An arginine ringed by acidic side chains marks this largely helical site on the carrier domain of norsolorinic acid synthase from Dothistroma septosporum. The binder is an antibody Fv, and numbering runs sequentially along each chain. Every structure and binding outcome here comes from computation, not experiment.

Target: KADPGKVDEALKIISEESGIALDELTDDSNFTDMGVDSLSSMVITSRLREDLELDLAPDFALFADCPTVASLRTFLAGAA

Starting design: VH: QVQLQESGPGLVKPSETLSLTCTVSGFSVSNWLWHWVRQAPGKGLEWLGVILNSWISVYNTPFTSRLTISVDTSKNQFSLKLSSVTAADTAVYYCARLHKGALAHWGQGTLVTVSS VL: EIVLTQSPDFQSVTPKEKVTITCRASQSIDGLFHWYQQKPDQSPKLLIKHVSELASGIPSRFSGSGSGTDFTLTINSLEAEDAATYYCQQYYMMRTTFGQGTKLEIK

Here is the predicted structure of the unmutated complex.
């Protein structure tokens, strides 16, 4: 089961770098539909890797691997 | 332990280009958020810009026409070039690393004086 | 662009007193907010991150609070070593700005 702290921190990072309010990031949220562009996703990926100490694959691509908040939650559960 | 060290000429003539390098140790420079901040004598901190990689950088608005920040991954360094300098560009220049949303690691700073 | 205005610019303080420094933003802060301490001839040092979280190694006499446009740094029993200049900072979408600084000196 995912560490709730890591999921919460991941959503905070996404909010900080995308400008999307934290309370607007619900499980149904699709990052591209909410306006996360490719530049923001690259910054988000770098911060997820370093700040959360995640061992993300070199080719990890946020939109492709985790297009929604729900899929990100599932991914973080499996990354543990 | 992440360490940052600024280097470059301490004296630059007006109208020339100020060029500084930050050498990073204990952490790869690749694809991370590296900042330049300066401080004129007796004044406050002024953010200059940030770079993630050769494709993504953001500069503070007053500097967009004169500032270039770049990364050299082979030397594990990032650098600053500020063109057309004047006495107003005399300052201590700091490089800094973003960590968990804050500038947690700073170089010791290097004074650059713009003078004839 | 967000402008951060600190108050006061300068304060002469007595050890063991409570000191309050404020930082006001020109518009509500959507991003992150931090405080830095800078002693003479030294690099800035991260003091408080995310409004109220003490950075590693920072004594508990320091605290931070605030939201929206108004933020406060408090030193709850001033030590002589706390004489320094303090800067607030906001970070939002890769951009950042600093307040103009507040210098504390010991009487």
């Amino acid at each position: 089961k995912a560490d709730p702290g890591k999921v919460d921190e991941a959503l905070k990072i996404i909010s900080e770098e995308s400008g999307i309010a934290l309370d607007e990031l619900t499980d149904d949220s699709n990052f591209t539909d909410m306006g996360v562009d490719s530049l923001s996703s690259m910054v988000i990926t770098s911060r997820l890797r370093e700040d959360l100490e995640l061992d993300l694959a070199p080719d990890f691509a946020l939109f492709a691997d985790c297009p929604t908040v729900a899929s990100l939650r599932t991914f973080l559960a499996g990354a543990a | 332990q992440v360490q940052l060290q600024e280097s470059g000429p301490g004296l630059v003539k007006p109208s020339e280009t100020l060029s500084l390098t930050c050498t990073v140790s204990g952490f790869s420079v690749s694809n991370w958020l590296w900042h330049w901040v300066r401080q004129a004598p007796g004044k406050g901190l002024e953010w200059l810009g940030v770079i993630l990689n050769s494709w993504i950088s953001v500069y503070n608005t007053p500097f967009t026409s004169r500032l270039t920040i770049s990364v050299d991954t082979s030397k594990n360094q990032f650098s600053l070039k500020l063109s057309s300098v004047t006495a107003a560009d005399t300052a201590v220049y700091y490089c800094a690393r973003l960590h968990k949303g804050a500038l947690a690691h700073w170089g010791q700073g290097t004074l650059v004086t713009v003078s004839s | 662009e967000i402008v951060l205005t600190q108050s006061p610019d300068f304060q002469s303080v007595t050890p063991k007193e409570k000191v309050t420094i404020t930082c006001r933003a020109s518009q509500s802060i959507d991003g992150l907010f931090h405080w830095y301490q800078q002693k003479p001839d030294q690099s800035p040092k991260l003091l408080i991150k995310h409004v109220s979280e003490l950075a590693s190694g920072i004594p508990s006499r320091f605290s931070g609070s605030g939201s929206g446009t108004d933020f406060t740094l408090t030193i709850n029993s001033l030590e002589a070593e706390d004489a320094a200049t303090y800067y607030c900072q906001q970070y939002y979408m890769m951009r950042t700005t600093f307040g103009q600084g507040t210098k504390l000196e010991i009487k």

At the outset, the heavy chain covers that arginine, target Arg47, along with target Glu50, Asp51 and a hydrophobic patch of Leu39, Met42 and Val43. The light chain lies along target Glu16 to Gly19. Each round is compared with the running best, initially this design.

Round 1: What does alanine in place of heavy-chain Arg97 do?

Result: The variant is predicted to bind more weakly and is set aside. Arg97, in CDR-H3, forms a salt bridge with target Glu50, which alanine cannot supply. Losing it is a plausible cause, though the variant yields no reliable structure to inspect.

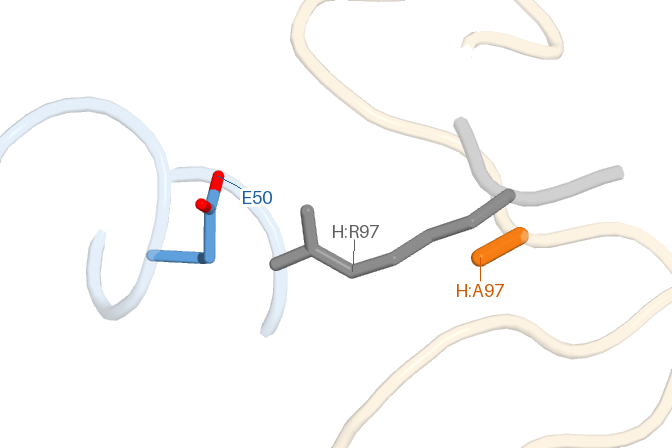
Alanine in place of heavy-chain Arg97 near target Glu50, with the old side chain gray, the new one orange and the target blue. Dashes in these pictures mark polar contacts in a single prediction; the text goes by what most predictions agree on, which may be fewer bonds.

Round 2: What about arginine in place of heavy-chain Lys100, with glutamate in place of light-chain Tyr91?

Result: The pair is predicted to destabilize the complex greatly and is dropped. Lys100 rests against target Asp51 and makes a backbone hydrogen bond to it, while Tyr91, in CDR-L3, touches and hydrogen-bonds to target Glu17. The variant's placement is uncertain. The new glutamate may repel Glu17, but neither mutation can be blamed alone.

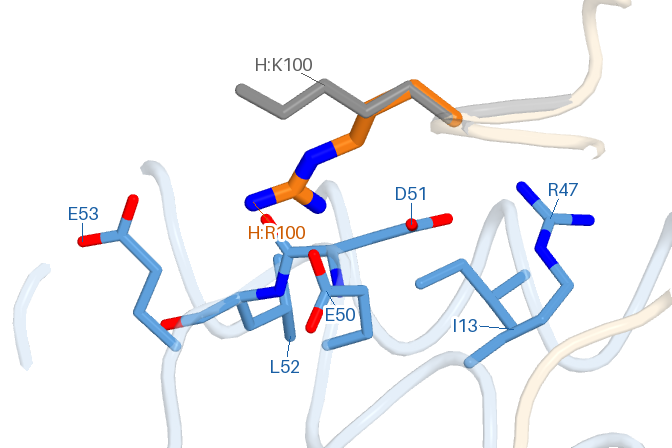
Arginine in place of heavy-chain Lys100, overlaid on the earlier pose near target Arg47, Glu50 and Asp51.

Round 3: How does lysine in place of heavy-chain Gly101 fare?

Result: It is expected to hurt badly, so glycine stays. This CDR-H3 glycine only grazes target Arg47 and Asp51, and the lysine variant cannot be placed reliably. A long side chain may simply lack room.

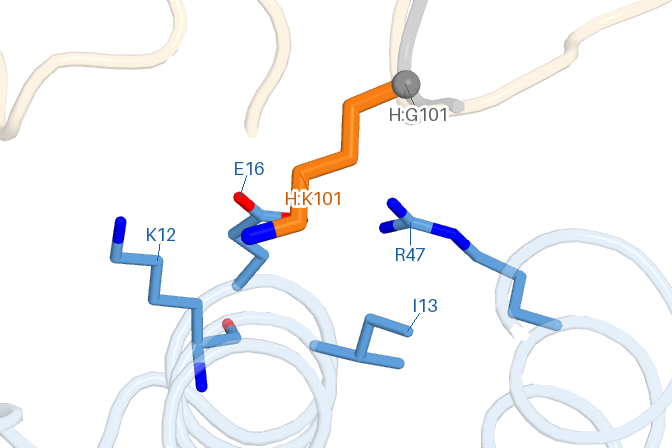
Lysine in place of heavy-chain Gly101, overlaid on the earlier pose near target Lys12, Ile13, Glu16 and Arg47.

Round 4: And glutamine in place of heavy-chain Gly101?

Result: The predicted effect is again strongly negative, and the starting design remains the running best. No dependable bound arrangement emerges. Since glutamine is neutral, bulk near target Arg47 and Asp51 seems a likelier problem than charge.

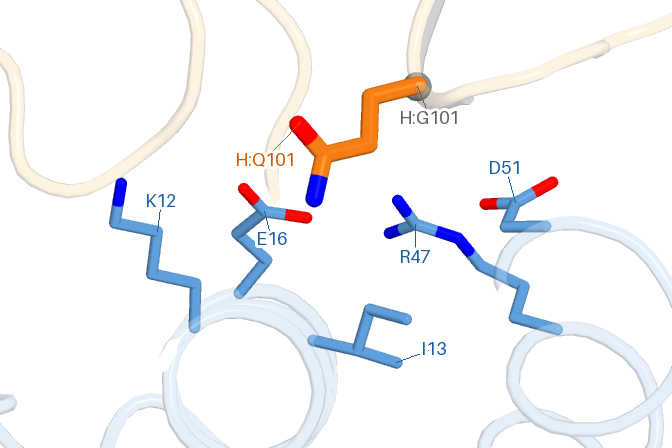
Glutamine in place of heavy-chain Gly101, overlaid on the earlier pose near target Glu16, Arg47 and Asp51.

Round 5: What comes of isoleucine in place of light-chain Met94?

Result: Predicted binding is about the same, and methionine stays. Both hydrophobic side chains lean on target Val43 from CDR-L3. The isoleucine variant adds a backbone hydrogen bond to target Glu17, but heavy-chain Leu52 loses touch with Val43, so the changes may cancel.

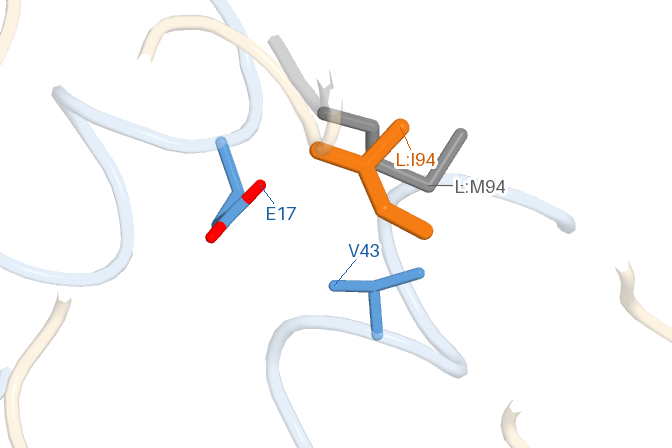
Isoleucine in place of light-chain Met94, with target Glu17 and Val43.

Round 6: What happens with leucine in place of light-chain Tyr92?

Result: The variant is predicted to bind more tightly and becomes the running best. The CDR-L3 tyrosine merely brushes target Glu16 and Gly19, whereas leucine settles against Glu16. A compact, nonpolar side chain probably fits the carbon stem of that glutamate better than a broad ring does.

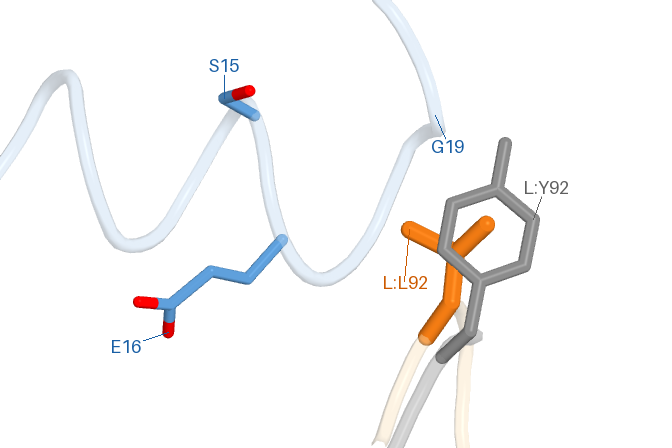
Leucine in place of light-chain Tyr92, with target Ser15, Glu16 and Gly19.

Round 7: What about asparagine in place of light-chain Leu32, with arginine in place of light-chain His50?

Result: Together they are predicted to stabilize the complex, and both are carried forward. Asn32, in CDR-L1, lies against target Glu16 as leucine does. His50, in CDR-L2, has no lasting contact, but Arg50 forms salt bridges with target Glu9 and Glu16 and rests on target Lys12. Elsewhere, heavy-chain Leu98 meets target Arg47 and light-chain Asp30 hydrogen-bonds to the backbone of target Leu22, while heavy-chain Leu52 leaves target Met42. The salt bridges plausibly outweigh repulsion from nearby target Lys12 and Arg47, although neither mutation is tested alone.

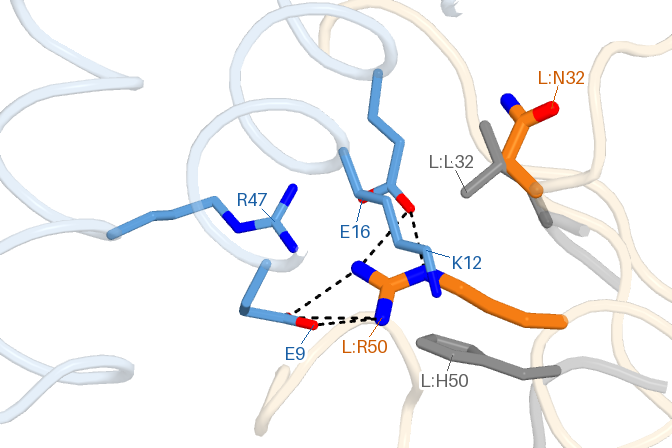
Asparagine in place of light-chain Leu32 and arginine in place of light-chain His50, with target Glu9, Lys12, Glu16 and Arg47.

Round 8: How does isoleucine in place of heavy-chain Asn31 fare?

Result: It is expected to hurt and is not kept. In the running best, this CDR-H1 asparagine only skims target Ser46, and isoleucine does likewise. The contacts do not explain the difference.

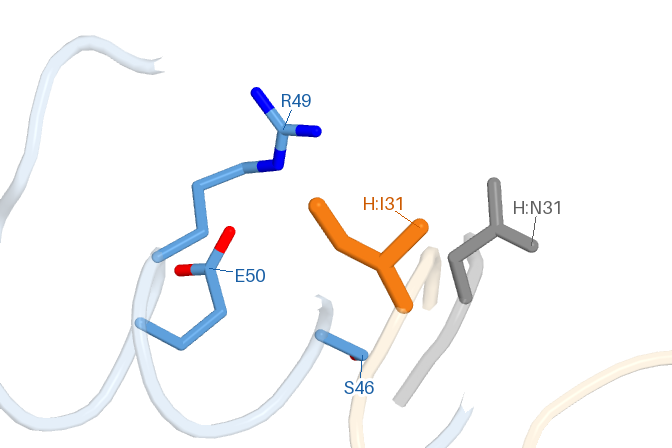
Isoleucine in place of heavy-chain Asn31, with target Ser46, Arg49 and Glu50.

Round 9: What does glutamate in place of heavy-chain Trp55 do?

Result: The predicted effect is positive, and Glu55 joins the running best. Neither residue holds a steady contact with the target from this CDR-H2 position, so the reason is unclear. Glutamate may suit a spot left facing water better than a large aromatic ring does.

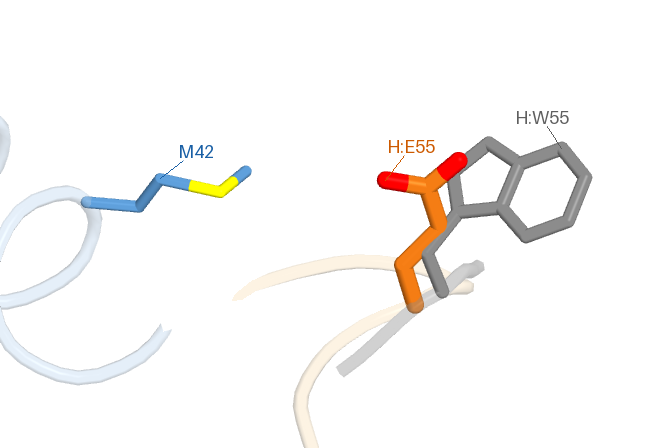
Glutamate in place of heavy-chain Trp55, with target Met42.

Round 10: What comes of glutamine in place of light-chain Leu92?

Result: The variant is predicted to bind far more weakly, so leucine stays. Close packing against target Glu16 gives way to glancing contact with Glu16 and Gly19, much as with tyrosine. This supports the idea that the position needs a snug, nonpolar fit.

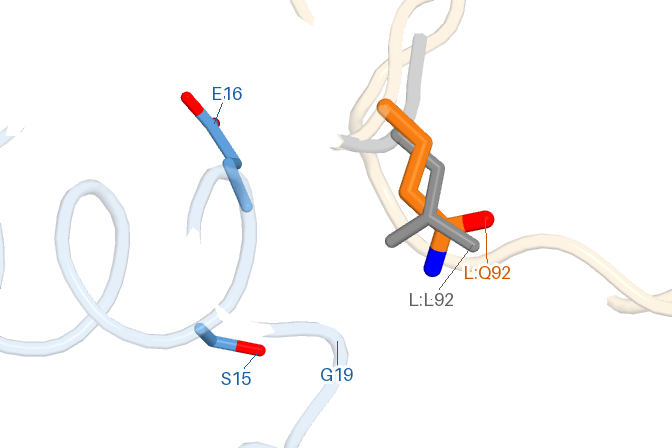
Glutamine in place of light-chain Leu92, with target Ser15, Glu16 and Gly19.

Round 11: What happens with tyrosine in place of heavy-chain Leu98 and asparagine in place of heavy-chain Lys100?

Result: The pair is expected to hurt severely and is discarded. Leu98 presses on target Arg47, while Lys100 lies against target Glu9 and Asp51, with a backbone hydrogen bond to the latter. The variant has no trustworthy bound structure. Crowding by tyrosine, loss of a positive charge among acids, or both could be responsible.

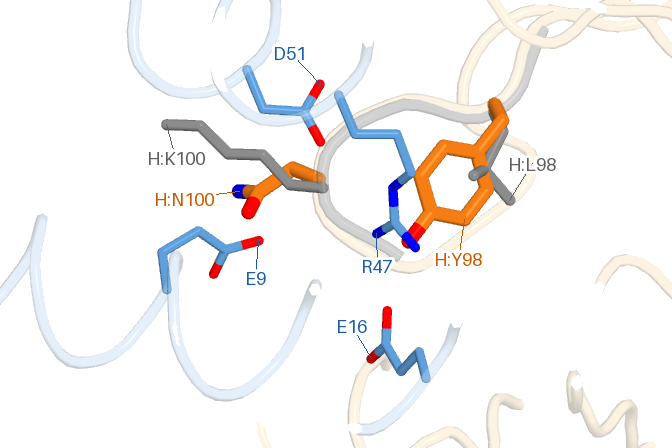
Tyrosine in place of heavy-chain Leu98 and asparagine in place of heavy-chain Lys100, overlaid on the earlier pose near target Glu9, Glu16, Arg47 and Asp51.

Round 12: What about aspartate in place of light-chain Leu92?

Result: It is predicted to destabilize the complex sharply, and leucine is retained. The new contacts cannot be modelled with confidence. Aspartate would put a negative charge where leucine touches target Glu16, so repulsion is a reasonable guess.

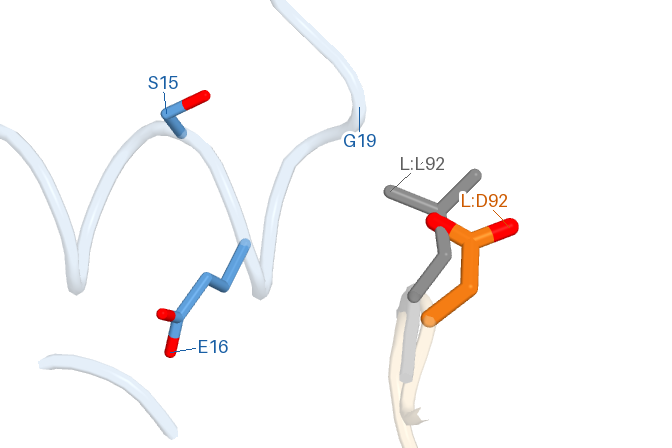
Aspartate in place of light-chain Leu92, with target Ser15, Glu16 and Gly19.

Round 13: How does alanine in place of heavy-chain Gly101 fare?

Result: The predicted effect is roughly neutral, and glycine stays. Both residues just brush target Glu16, Arg47 and Asp51, though with alanine, heavy-chain Leu52 slips off target Val43. Set beside lysine and glutamine, this suggests room for a methyl group but not a long side chain.

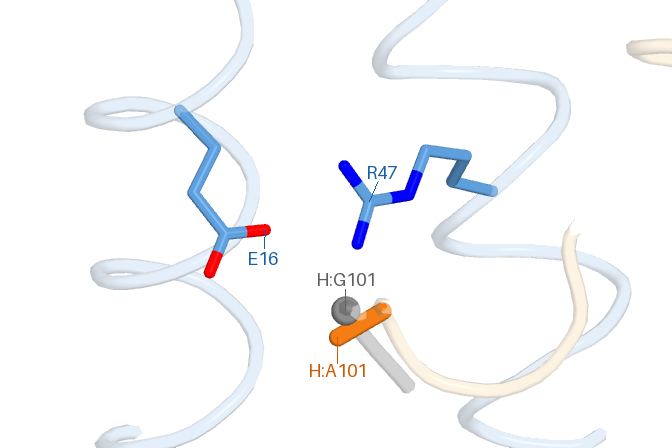
Alanine in place of heavy-chain Gly101, with target Glu16 and Arg47.

Round 14: What comes of methionine in place of heavy-chain Ile56, with lysine in place of light-chain Met94?

Result: The variant is predicted to bind much more weakly, and neither mutation is kept. In CDR-H2, Ile56 covers target Leu39 and Met42, whereas methionine covers Leu39 and Val43. Lys94 preserves that position's contact with target Val43 and backbone hydrogen bond to target Glu17, and also touches and hydrogen-bonds to target Ser40. Heavy-chain Leu52 and Glu55 reach target Met42, and light-chain Asn32 gains a hydrogen bond to target Glu16 as light-chain Tyr91 loses its packing there. The cost of a charge beside hydrophobic Val43 may outweigh the added contacts, but the two mutations cannot be separated.

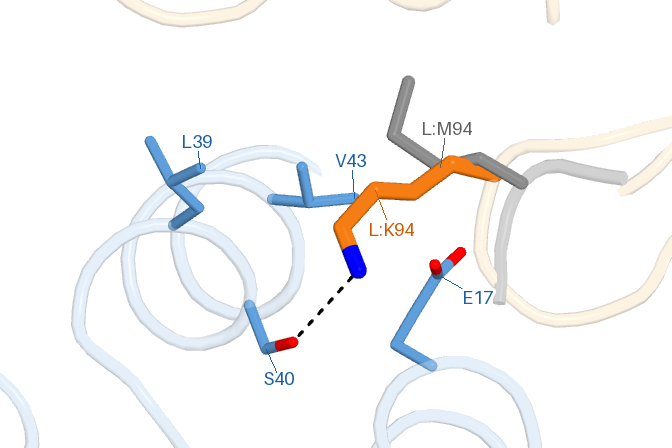
Lysine in place of light-chain Met94, with target Glu17, Leu39, Ser40 and Val43.

Round 15: What does methionine in place of heavy-chain Leu98 do?

Result: The predicted effect is negative, so leucine stays. Leucine sits against target Arg47, while methionine finds no stable partner. Light-chain Asn32 gains a hydrogen bond to target Glu16, but heavy-chain Leu33 leaves target Val43, light-chain Asp30 releases target Leu22, and light-chain Arg50 loses its salt bridge with target Glu9. Leucine's branched shape may help seat both chains.

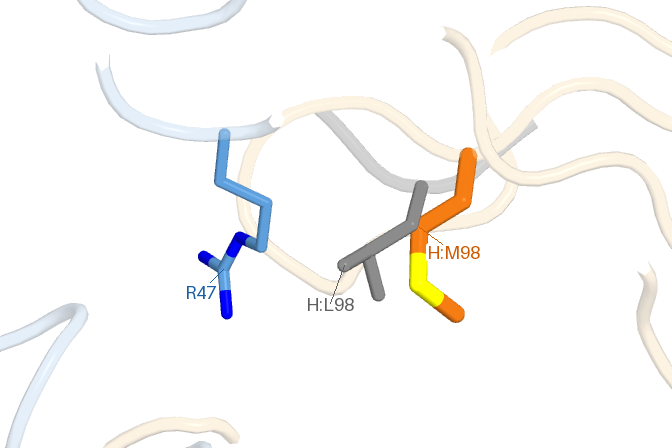
Methionine in place of heavy-chain Leu98, with target Arg47.

The best design overall is the one from round 9, carrying light-chain Asn32, Arg50 and Leu92 and heavy-chain Glu55. It is predicted to bind far more tightly than the starting design, and its interface is modelled with confidence.

Final design: VH: QVQLQESGPGLVKPSETLSLTCTVSGFSVSNWLWHWVRQAPGKGLEWLGVILNSEISVYNTPFTSRLTISVDTSKNQFSLKLSSVTAADTAVYYCARLHKGALAHWGQGTLVTVSS VL: EIVLTQSPDFQSVTPKEKVTITCRASQSIDGNFHWYQQKPDQSPKLLIKRVSELASGIPSRFSGSGSGTDFTLTINSLEAEDAATYYCQQYLMMRTTFGQGTKLEIK

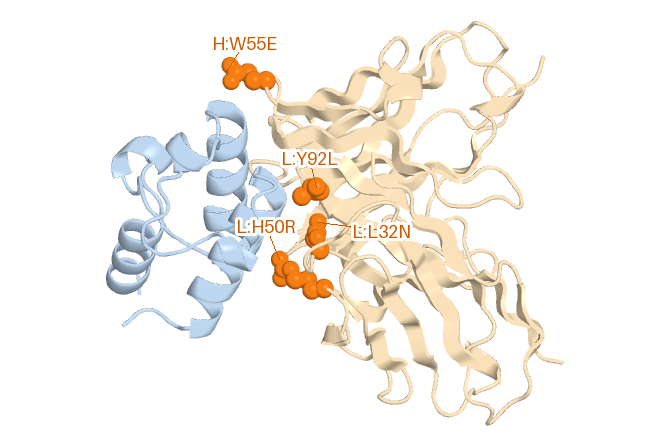
The whole final complex, with the target pale blue, the binder pale orange and side chains that differ from the start as orange spheres.

What does this target want from a binder?

Along the target's acidic stretch of Glu9, Glu16 and Glu17, the predictions favor a light chain that combines positive charge with close packing: arginine at 50 (tested only alongside asparagine at 32), a hydrogen-bonding tyrosine at 91 and a compact, nonpolar leucine at 92. Over target Leu39, Met42 and Val43, they favor hydrophobic cover from heavy-chain Leu33, Leu52 and Ile56, with methionine or isoleucine at light-chain 94.

Around target Arg47, Glu50 and Asp51, they favor keeping heavy-chain Asn31, Leu98 and Lys100, with glycine or alanine at 101. Heavy-chain Arg97 is preferred to alanine, although its initial salt bridge is not among the final contacts, and glutamate is preferred to tryptophan at heavy-chain 55. The predictions argue against long side chains at heavy-chain 101, polar or acidic ones at light-chain 92, and methionine at heavy-chain 98. Less certainly, since the evidence comes from paired mutations, they also discourage an acid at light-chain 91 and a positive charge at light-chain 94.